Client: The site I want a nanobody for is chemically mixed: greasy patches lie right beside charges of both signs, and an exposed strand edge offers backbone hydrogen bonds. A binder has to cover the grease without stranding the charges. The target is a DUF3052 family protein.

Target sequence: MTVARKMQIPDASTVVVLGAPADVDLEISGDCVVVSDPADAAQARAVVSFLVRAADLDDVAGPAISAAREDRLAWIAYPKARQLGTDLNRDVLAGLVEIRGARPVRSVSINGVWSALRFRPL
Starting nanobody: EVQLVESGGGLVQPGGSLRLSCAASGSTYSYTLKAWYRQAPGKGRELVAGIILVGITKYADSVKGRFTISRDNAKNTLYLQMNSLRPEDTAVYYCAFFVVLDSDDFSKDYWGQGTLVTVSS

Computed backbone of the complex, before any changes:
């Protein structure tokens, strides 16, 4: 199962991917339109934000949180323990997003460096 | 399995105070959020106050300075002190505890049955 299918990303859709490292492949279907401009996030079927530090949450993951609150497909990826100097883990990220109006509903592993949480409205 | 039971609701005059309690029983988890929500008739459920695992608190703008959330981890109990109550605070108040489980699993949320707070002359 591809990472995109684990993340429930539908075929033939617009996917906004924000902050992804160049070496991360989500295996998104070739019939999707994948873009990296946050200005496109309000119209996207799916938003995936890659976040390393809690302090950057609103800037980097704000579009994903907005998508989650509108019940569009929304994921925030974060580094696994001791990766990339992160101050995040699953529980910290979940709590920070929950007080912003979205709750985690699923957890996936992307690769050896990144995990992700899917969010929906509270 | 977790059960949440709220108590402390009732009828109070404007300007009065109430203290809500939420007792949790059953399985023990490291919850990502413990929170109070409220729902007035005909409206959606809204967050009133929350406390995340690392202790950061959040309040709805409409209750800041009047309500205080606190917890007693030894008793597995969440509290909401409500001061300077107003008629618009009238609602059913719900306690909710949230947990994220292992990778490739679904998160869980636990809700109480609610306790009614009525603020009226």
């Amino acid at each position: 199962m591809t990472v995109a299918r684990k993340m429930q990303i539908p075929d033939a859709s617009t996917v906004v991917v924000l902050g992804a490292p160049a070496d991360v492949d989500l295996e998104i279907s070739g019939d999707c339109v994948v873009v990296s401009d946050p200005a496109d996030a309000a119209q996207a079927r799916a938003v995936v934000s890659f976040l390393v530090r809690a302090a950057d949450l609103d800037d980097v993951a704000g579009p994903a949180i907005s998508a989650a609150r509108e019940d569009r497909l929304a994921w925030i990826a974060y580094p696994k323990a001791r990766q990339l100097g992160t101050d995040l883990n699953r529980d910290v990220l979940a709590g920070l997003v929950e007080i912003r109006g979205a709750r985690p509903v699923r957890s996936v592993s992307i690769n050896g460096v990144w995990s992700a949480l899917r969010f929906r409205p509270l | 399995e977790v059960q949440l039971v709220e108590s402390g609701g009732g009828l109070v005059q404007p300007g009065g105070s109430l203290r809500l309690s939420c007792a949790a029983s059953g399985s023990t988890y490291s919850y990502t959020l413990k929170a109070w929500y409220r729902q007035a008739p005909g409206k959606g459920r809204e967050l009133v106050a929350g406390i995340i695992l690392v202790g950061i608190t959040k309040y709805a703008d409409s209750v800041k300075g009047r309500f205080t959330i606190s917890r007693d981890n030894a008793k597995n109990t969440l509290y909401l002190q409500m001061n300077s109550l107003r008629p618009e605070d009238t609602a059913v108040y719900y306690c909710a505890f949230f947990v994220v489980l292992d990778s490739d699993d679904f998160s869980k949320d636990y809700w109480g049955q609610g306790t009614l707070v009525t603020v009226s002359s």

Consultant: Every structure and binding effect we discuss is computed by a model, not measured. Numbering runs sequentially along each chain. In the starting model, CDR2 residues I52, I56 and K58 cover the target's I99, and L53 sits on its D91. CDR3 supplies most of the rest: F98 lies on the target's R103, V100 on R90 and P104, and F106 on R106, while D104, D105 and S107 pair backbone to backbone with the strand. Framework Y37 covers L122.

Client: Take I56L + K58Y + F98I first. I56 and K58 touch the target's I99, and F98 touches its R103. Which is predicted to bind more strongly, the variant or the parent?

Consultant: The parent, by a large predicted margin. The model cannot settle on a reliable placement for the variant, so there are no new contacts to read. One possible factor is that F98I removes an aromatic ring from the target's R103, but the three changes are not separated.

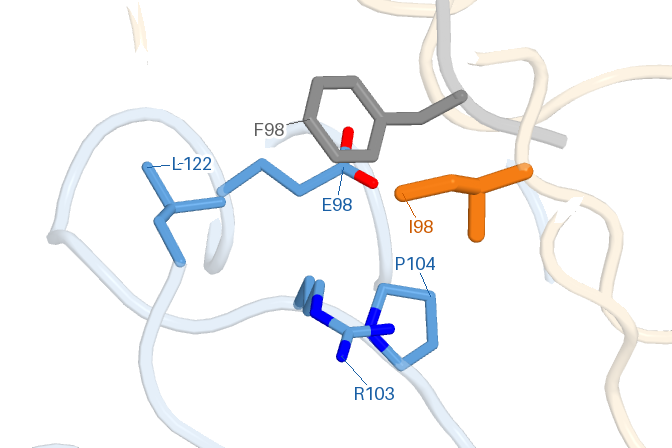
F98I near the target's E98, R103, P104 and L122, with the old side chain gray, the new one orange and the target's residues blue. The close-ups each come from a single predicted structure, whose polar contacts are dashed; the text goes by what most predictions agree on, which may be fewer bonds.

Client: Now T32H + I52L + V54T. T32, in CDR1, only grazes the target's E98; I52 covers I99; V54, in CDR2, has no steady contact. Up, down or flat?

Consultant: Up, and by a lot in the prediction, so this variant becomes the parent. H32 now hydrogen-bonds to the target's E98 and rests on P104. L52 moves to G95 and E98, and T54 still has no steady contact. In CDR3, D104 gains contact with V108 and D109 forms a salt bridge with R103. Histidine's polar ring probably suits an acid beside a proline, though the changes come as a set.

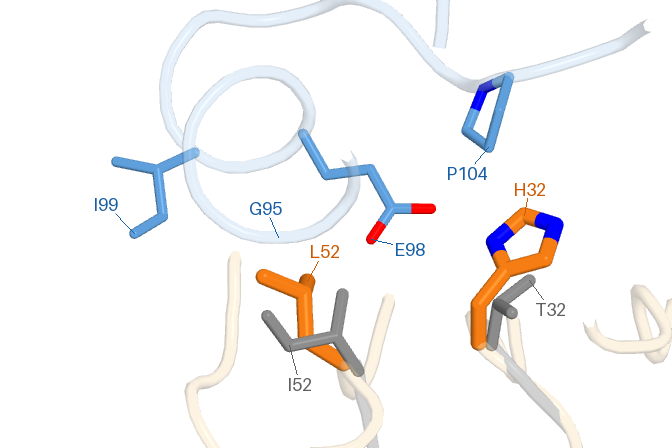
T32H and I52L near the target's G95, E98, I99 and P104.

Client: Next is L101F + D102F + S107K, all in CDR3. L101 bonds to the target's R90 through its backbone and covers P104, V105 and R106. D102 grazes R90 and S107. The binder's S107 covers V105 and bonds to its backbone. Does predicted binding go down?

Consultant: Yes, it goes down heavily, and the parent stays. No trustworthy pose emerges. Three larger side chains may be too bulky for a strand held this closely, but the model doesn't show which one matters.

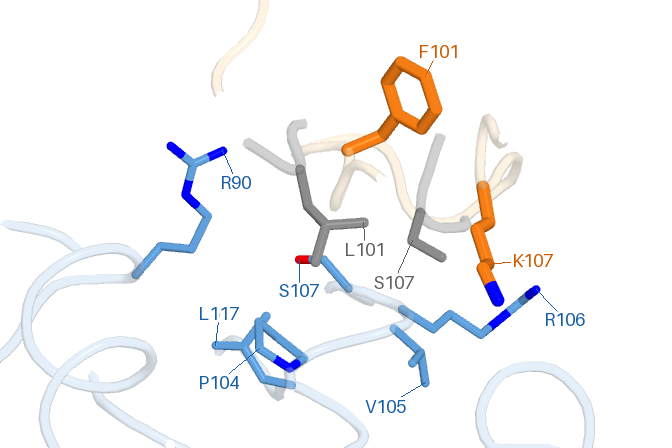
L101F and S107K near the target's R90, P104, V105, R106, S107 and L117.

Client: What about V100L + D104E? V100 sits on the target's R90. D104 has a salt bridge with K6, touches V108, and bonds to S107 and to the backbone of S109. Which ranks higher for predicted binding?

Consultant: The parent ranks far higher. L100 keeps R90 and adds P104, and L52 adds I99. E104 keeps its hydrogen bonds and V108, and also touches S109, but loses the salt bridge with K6. The neighboring L101 lets go of P104, V105 and R106. The longer acid probably fits less well, even with its charge unchanged.

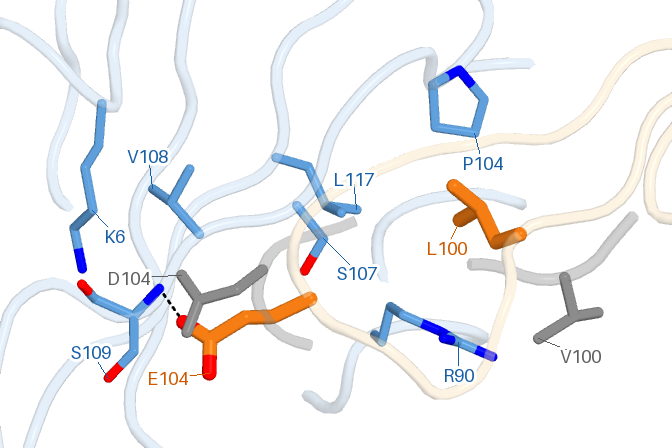
V100L and D104E near the target's K6, R90, P104, S107, V108, S109 and L117.

Client: Then H32N + L101Y. H32 holds the target's E98 and P104; L101 holds R90, P104, V105 and R106. Up, down or flat?

Consultant: Sharply down in the prediction, so the parent remains. The whole pose shifts. N32 stays on P104 and bonds to its backbone, but gives up E98. Y101 keeps only a backbone bond, now to the target's S107. S30 reaches D91, L52 reaches L122 and L53 bonds to E98 through its backbone, while Y37 and L47 lose L122 and K58 loses its bond to I99. Tyrosine is probably too large and polar for leucine's greasy place.

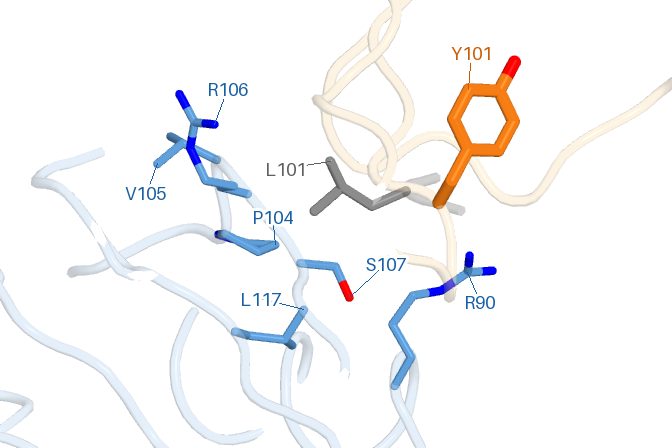
L101Y near the target's R90, P104, V105, R106, S107 and L117.

Client: Try L52N + K58S + F106L. L52 covers the target's G95 and E98, K58 covers I99 and L122 and bonds to the backbone of I99, and F106 lies on R106. Does this variant lower predicted binding?

Consultant: It does, by a wide margin, and the parent holds. The model gives no dependable pose. All three changes shorten or shrink a side chain that makes contact, so lost coverage is a plausible cause, but it can't be pinned on any one of them.

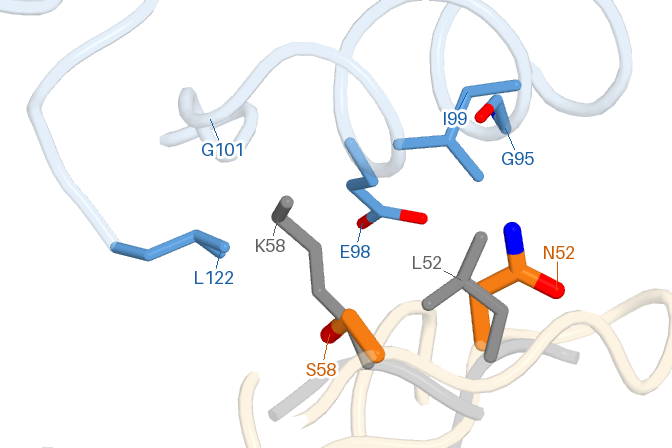
L52N and K58S near the target's G95, E98, I99, G101 and L122.

Client: H32T + V100I + F106L comes next. H32 bonds to the target's E98 and touches P104, V100 touches R90, and F106 touches R106. Variant or parent for stronger predicted binding?

Consultant: The parent, by far. T32 keeps P104 but loses E98, and L106 merely brushes R106. There are gains: I100 covers R90, P104 and V105 and adds a backbone bond to R90, D102 forms a salt bridge with R90, L53 bonds to E98 through its backbone, and T54 touches G95. Against that, L101 loses P104 and V105, and D104 loses its backbone pairing with S107. The new contacts seem not to make up for the losses.

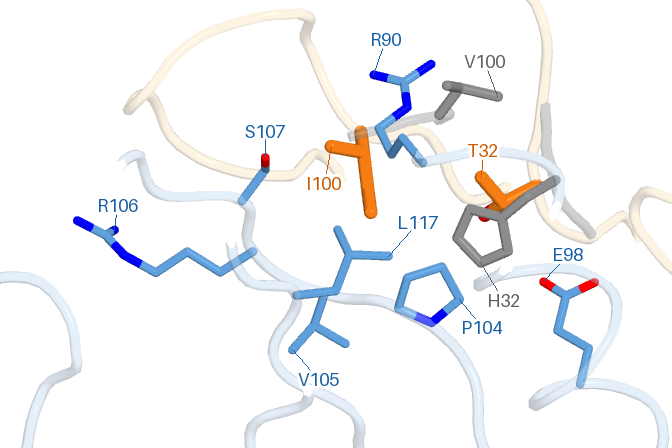
H32T and V100I near the target's R90, E98, P104, V105, R106, S107 and L117.

Client: And L33D + L101E? L33, in CDR1, grazes the target's E98, R103 and L122, while L101 holds R90, P104, V105 and R106. Up, down or flat?

Consultant: Down, and steeply, by the model's estimate; the parent stays. The variant has no pose worth reading. Both changes put a negative charge where a greasy side chain was, which probably costs coverage of P104, V105 and L122.

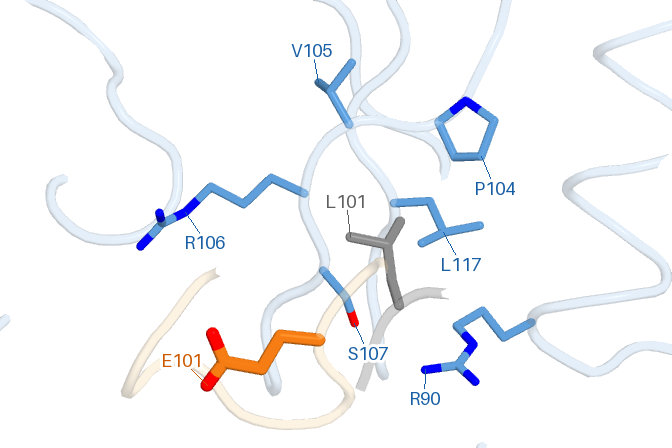
L101E near the target's R90, P104, V105, R106, S107 and L117.

Client: L53S + F106L pairs a CDR2 change at the target's D91 with a CDR3 change at its R106. Does predicted binding drop?

Consultant: Yes, a long way, and the parent is kept. The interface is no longer placed with any confidence. Two sizeable side chains become smaller, which likely leaves less surface covered, but their effects can't be told apart.

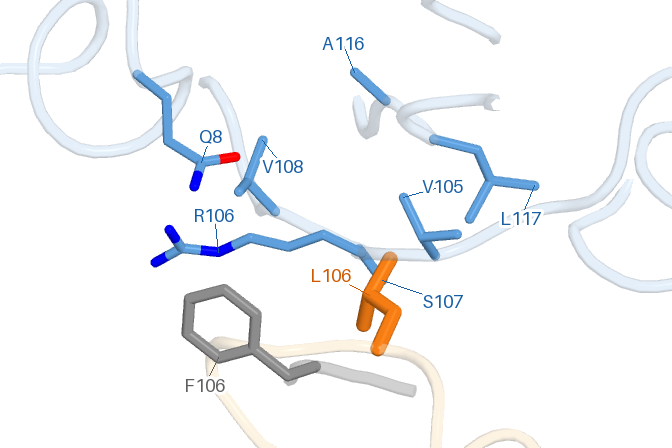
F106L near the target's Q8, V105, R106, S107, V108, A116 and L117.

Client: Consider L53Y + D102L. L53 covers the target's D91, and D102 lightly touches R90 and S107. Which has the stronger predicted binding?

Consultant: The parent, clearly, though the gap is smaller than in the heavy losses so far. Y53 makes only slight contact with D91, and L102 is as marginal as D102 was. H32 now packs against E98 and L33 against L122, but V100 comes off R90. The weaker hold on D91 may contribute; the contacts don't fully explain the result.

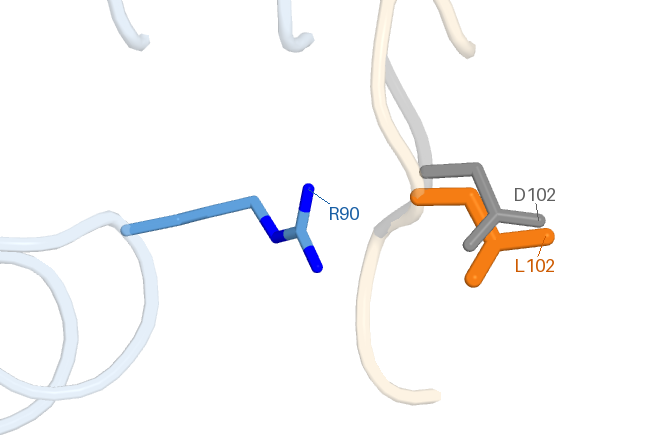
D102L near the target's R90.

Client: L52I + L53F stays within CDR2. L52 touches the target's G95 and E98, and L53 touches D91. Up, down or flat?

Consultant: Up, by a clear predicted step, so this variant is the new parent. I52 covers E98 and I99, and F53 stays on D91. V100 loses R90 here too, so that loss alone need not sink a design. The branched isoleucine may suit I99 better, but the two changes aren't separated.

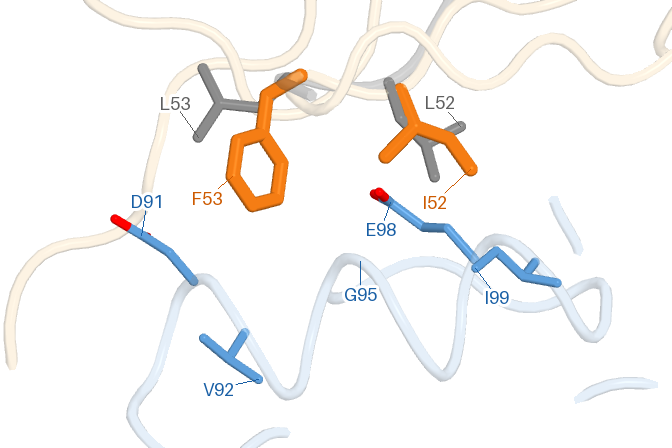
L52I and L53F near the target's D91, V92, G95, E98 and I99.

Client: On that parent, H32T + L33S changes two CDR1 residues. H32 holds the target's E98 and P104; L33 now covers R103 and L122. Does predicted binding suffer?

Consultant: Badly, and the parent stays. No reliable pose comes back. Serine is small and polar, so it probably can't cover L122 as leucine does, while H32T may add to the damage.

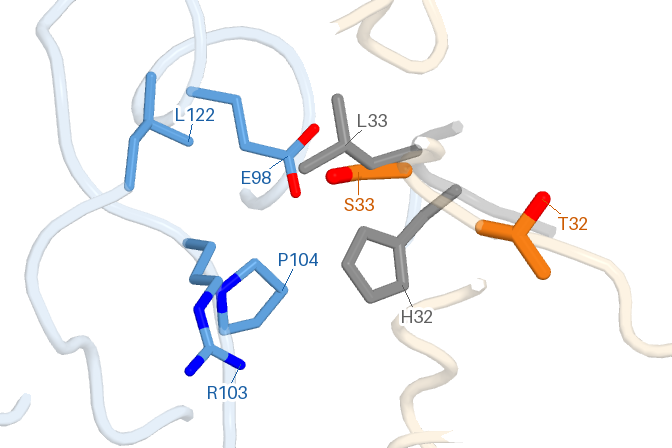
H32T and L33S near the target's E98, R103, P104 and L122.

Client: What if S103T joins them, as H32T + L33S + S103T? S103, in CDR3, just skims the target's R90, S107 and S109. Is this variant or the parent predicted to bind better?

Consultant: The parent, again by a large margin. The placement is still unreliable, so S103T doesn't rescue the CDR1 pair. Its own effect remains unknown.

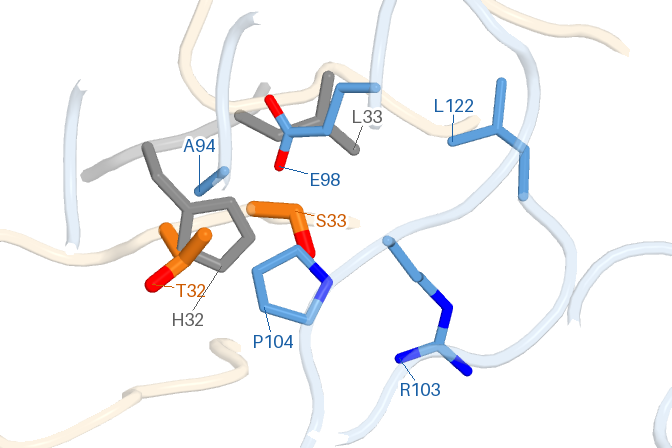
H32T and L33S, from the variant that also carries S103T, near the target's A94, E98, R103, P104 and L122.

Client: L33F + L101F + D104N, then. L33 covers the target's R103 and L122; L101 holds R90, P104, V105, R106 and S107; D104 holds K6, S107, V108 and S109. Up, down or flat?

Consultant: Far down in the prediction, with no pose to trust, so the parent is unchanged. D104N removes the negative charge that pairs with K6, a likely cost, though the two phenylalanines could matter as much.

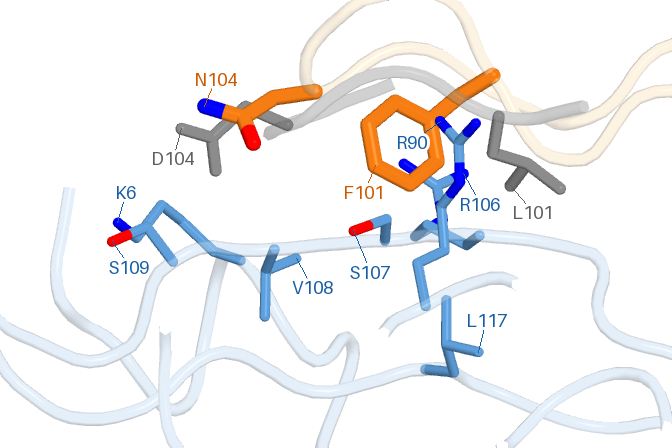
L101F and D104N near the target's K6, R90, R106, S107, V108, S109 and L117.

Client: Finally, H32L + L33D + V100K. H32 holds the target's E98 and P104, L33 covers R103 and L122, and V100 grazes R90 and D91. Does predicted binding go down?

Consultant: Yes, very far, and the parent stands. The model finds no convincing pose. Leucine's side chain can't hydrogen-bond to E98 as histidine's does, which is one probable loss among three changes.

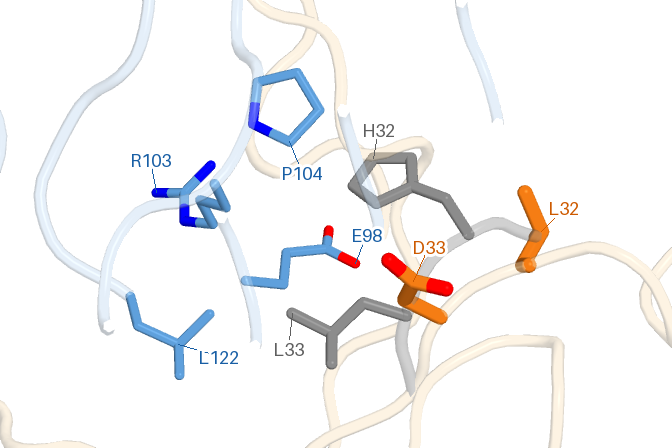
H32L and L33D near the target's E98, R103, P104 and L122.

Client: So which design ends up best?

Consultant: The L52I + L53F variant, predicted to bind far more strongly than the start. Position 52 is back to its original isoleucine, so the net changes are T32H, L53F and V54T.

Final design: EVQLVESGGGLVQPGGSLRLSCAASGSTYSYHLKAWYRQAPGKGRELVAGIIFTGITKYADSVKGRFTISRDNAKNTLYLQMNSLRPEDTAVYYCAFFVVLDSDDFSKDYWGQGTLVTVSS

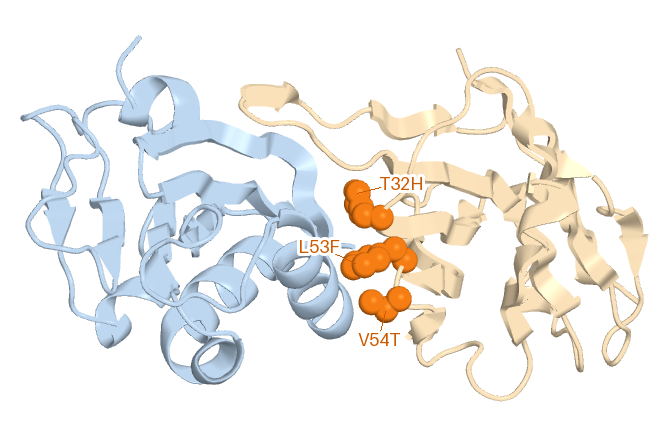
The whole final complex, target pale blue and binder pale orange, with side chains that differ from the start as orange spheres.

Client: What does this target want from a binder?

Consultant: The predictions favor a greasy core with well-placed polar anchors. L101 is the center of CDR3: phenylalanine, tyrosine and glutamate all accompany large losses there. L33 should stay greasy and medium-sized over R103 and L122, and F98 and F106 should stay aromatic over R103 and R106. At 52, a branched or linear aliphatic side chain works and asparagine looks poor; at 53, phenylalanine looks best over D91. H32 answers E98, D104 answers K6, and K58 bonds to the backbone of I99. S107 should stay small against the strand. Avoid charges in the greasy core, shortened contact residues, and even gentle swaps at D104. Most of these changes were tried together, so each lesson is a lean, not a proof.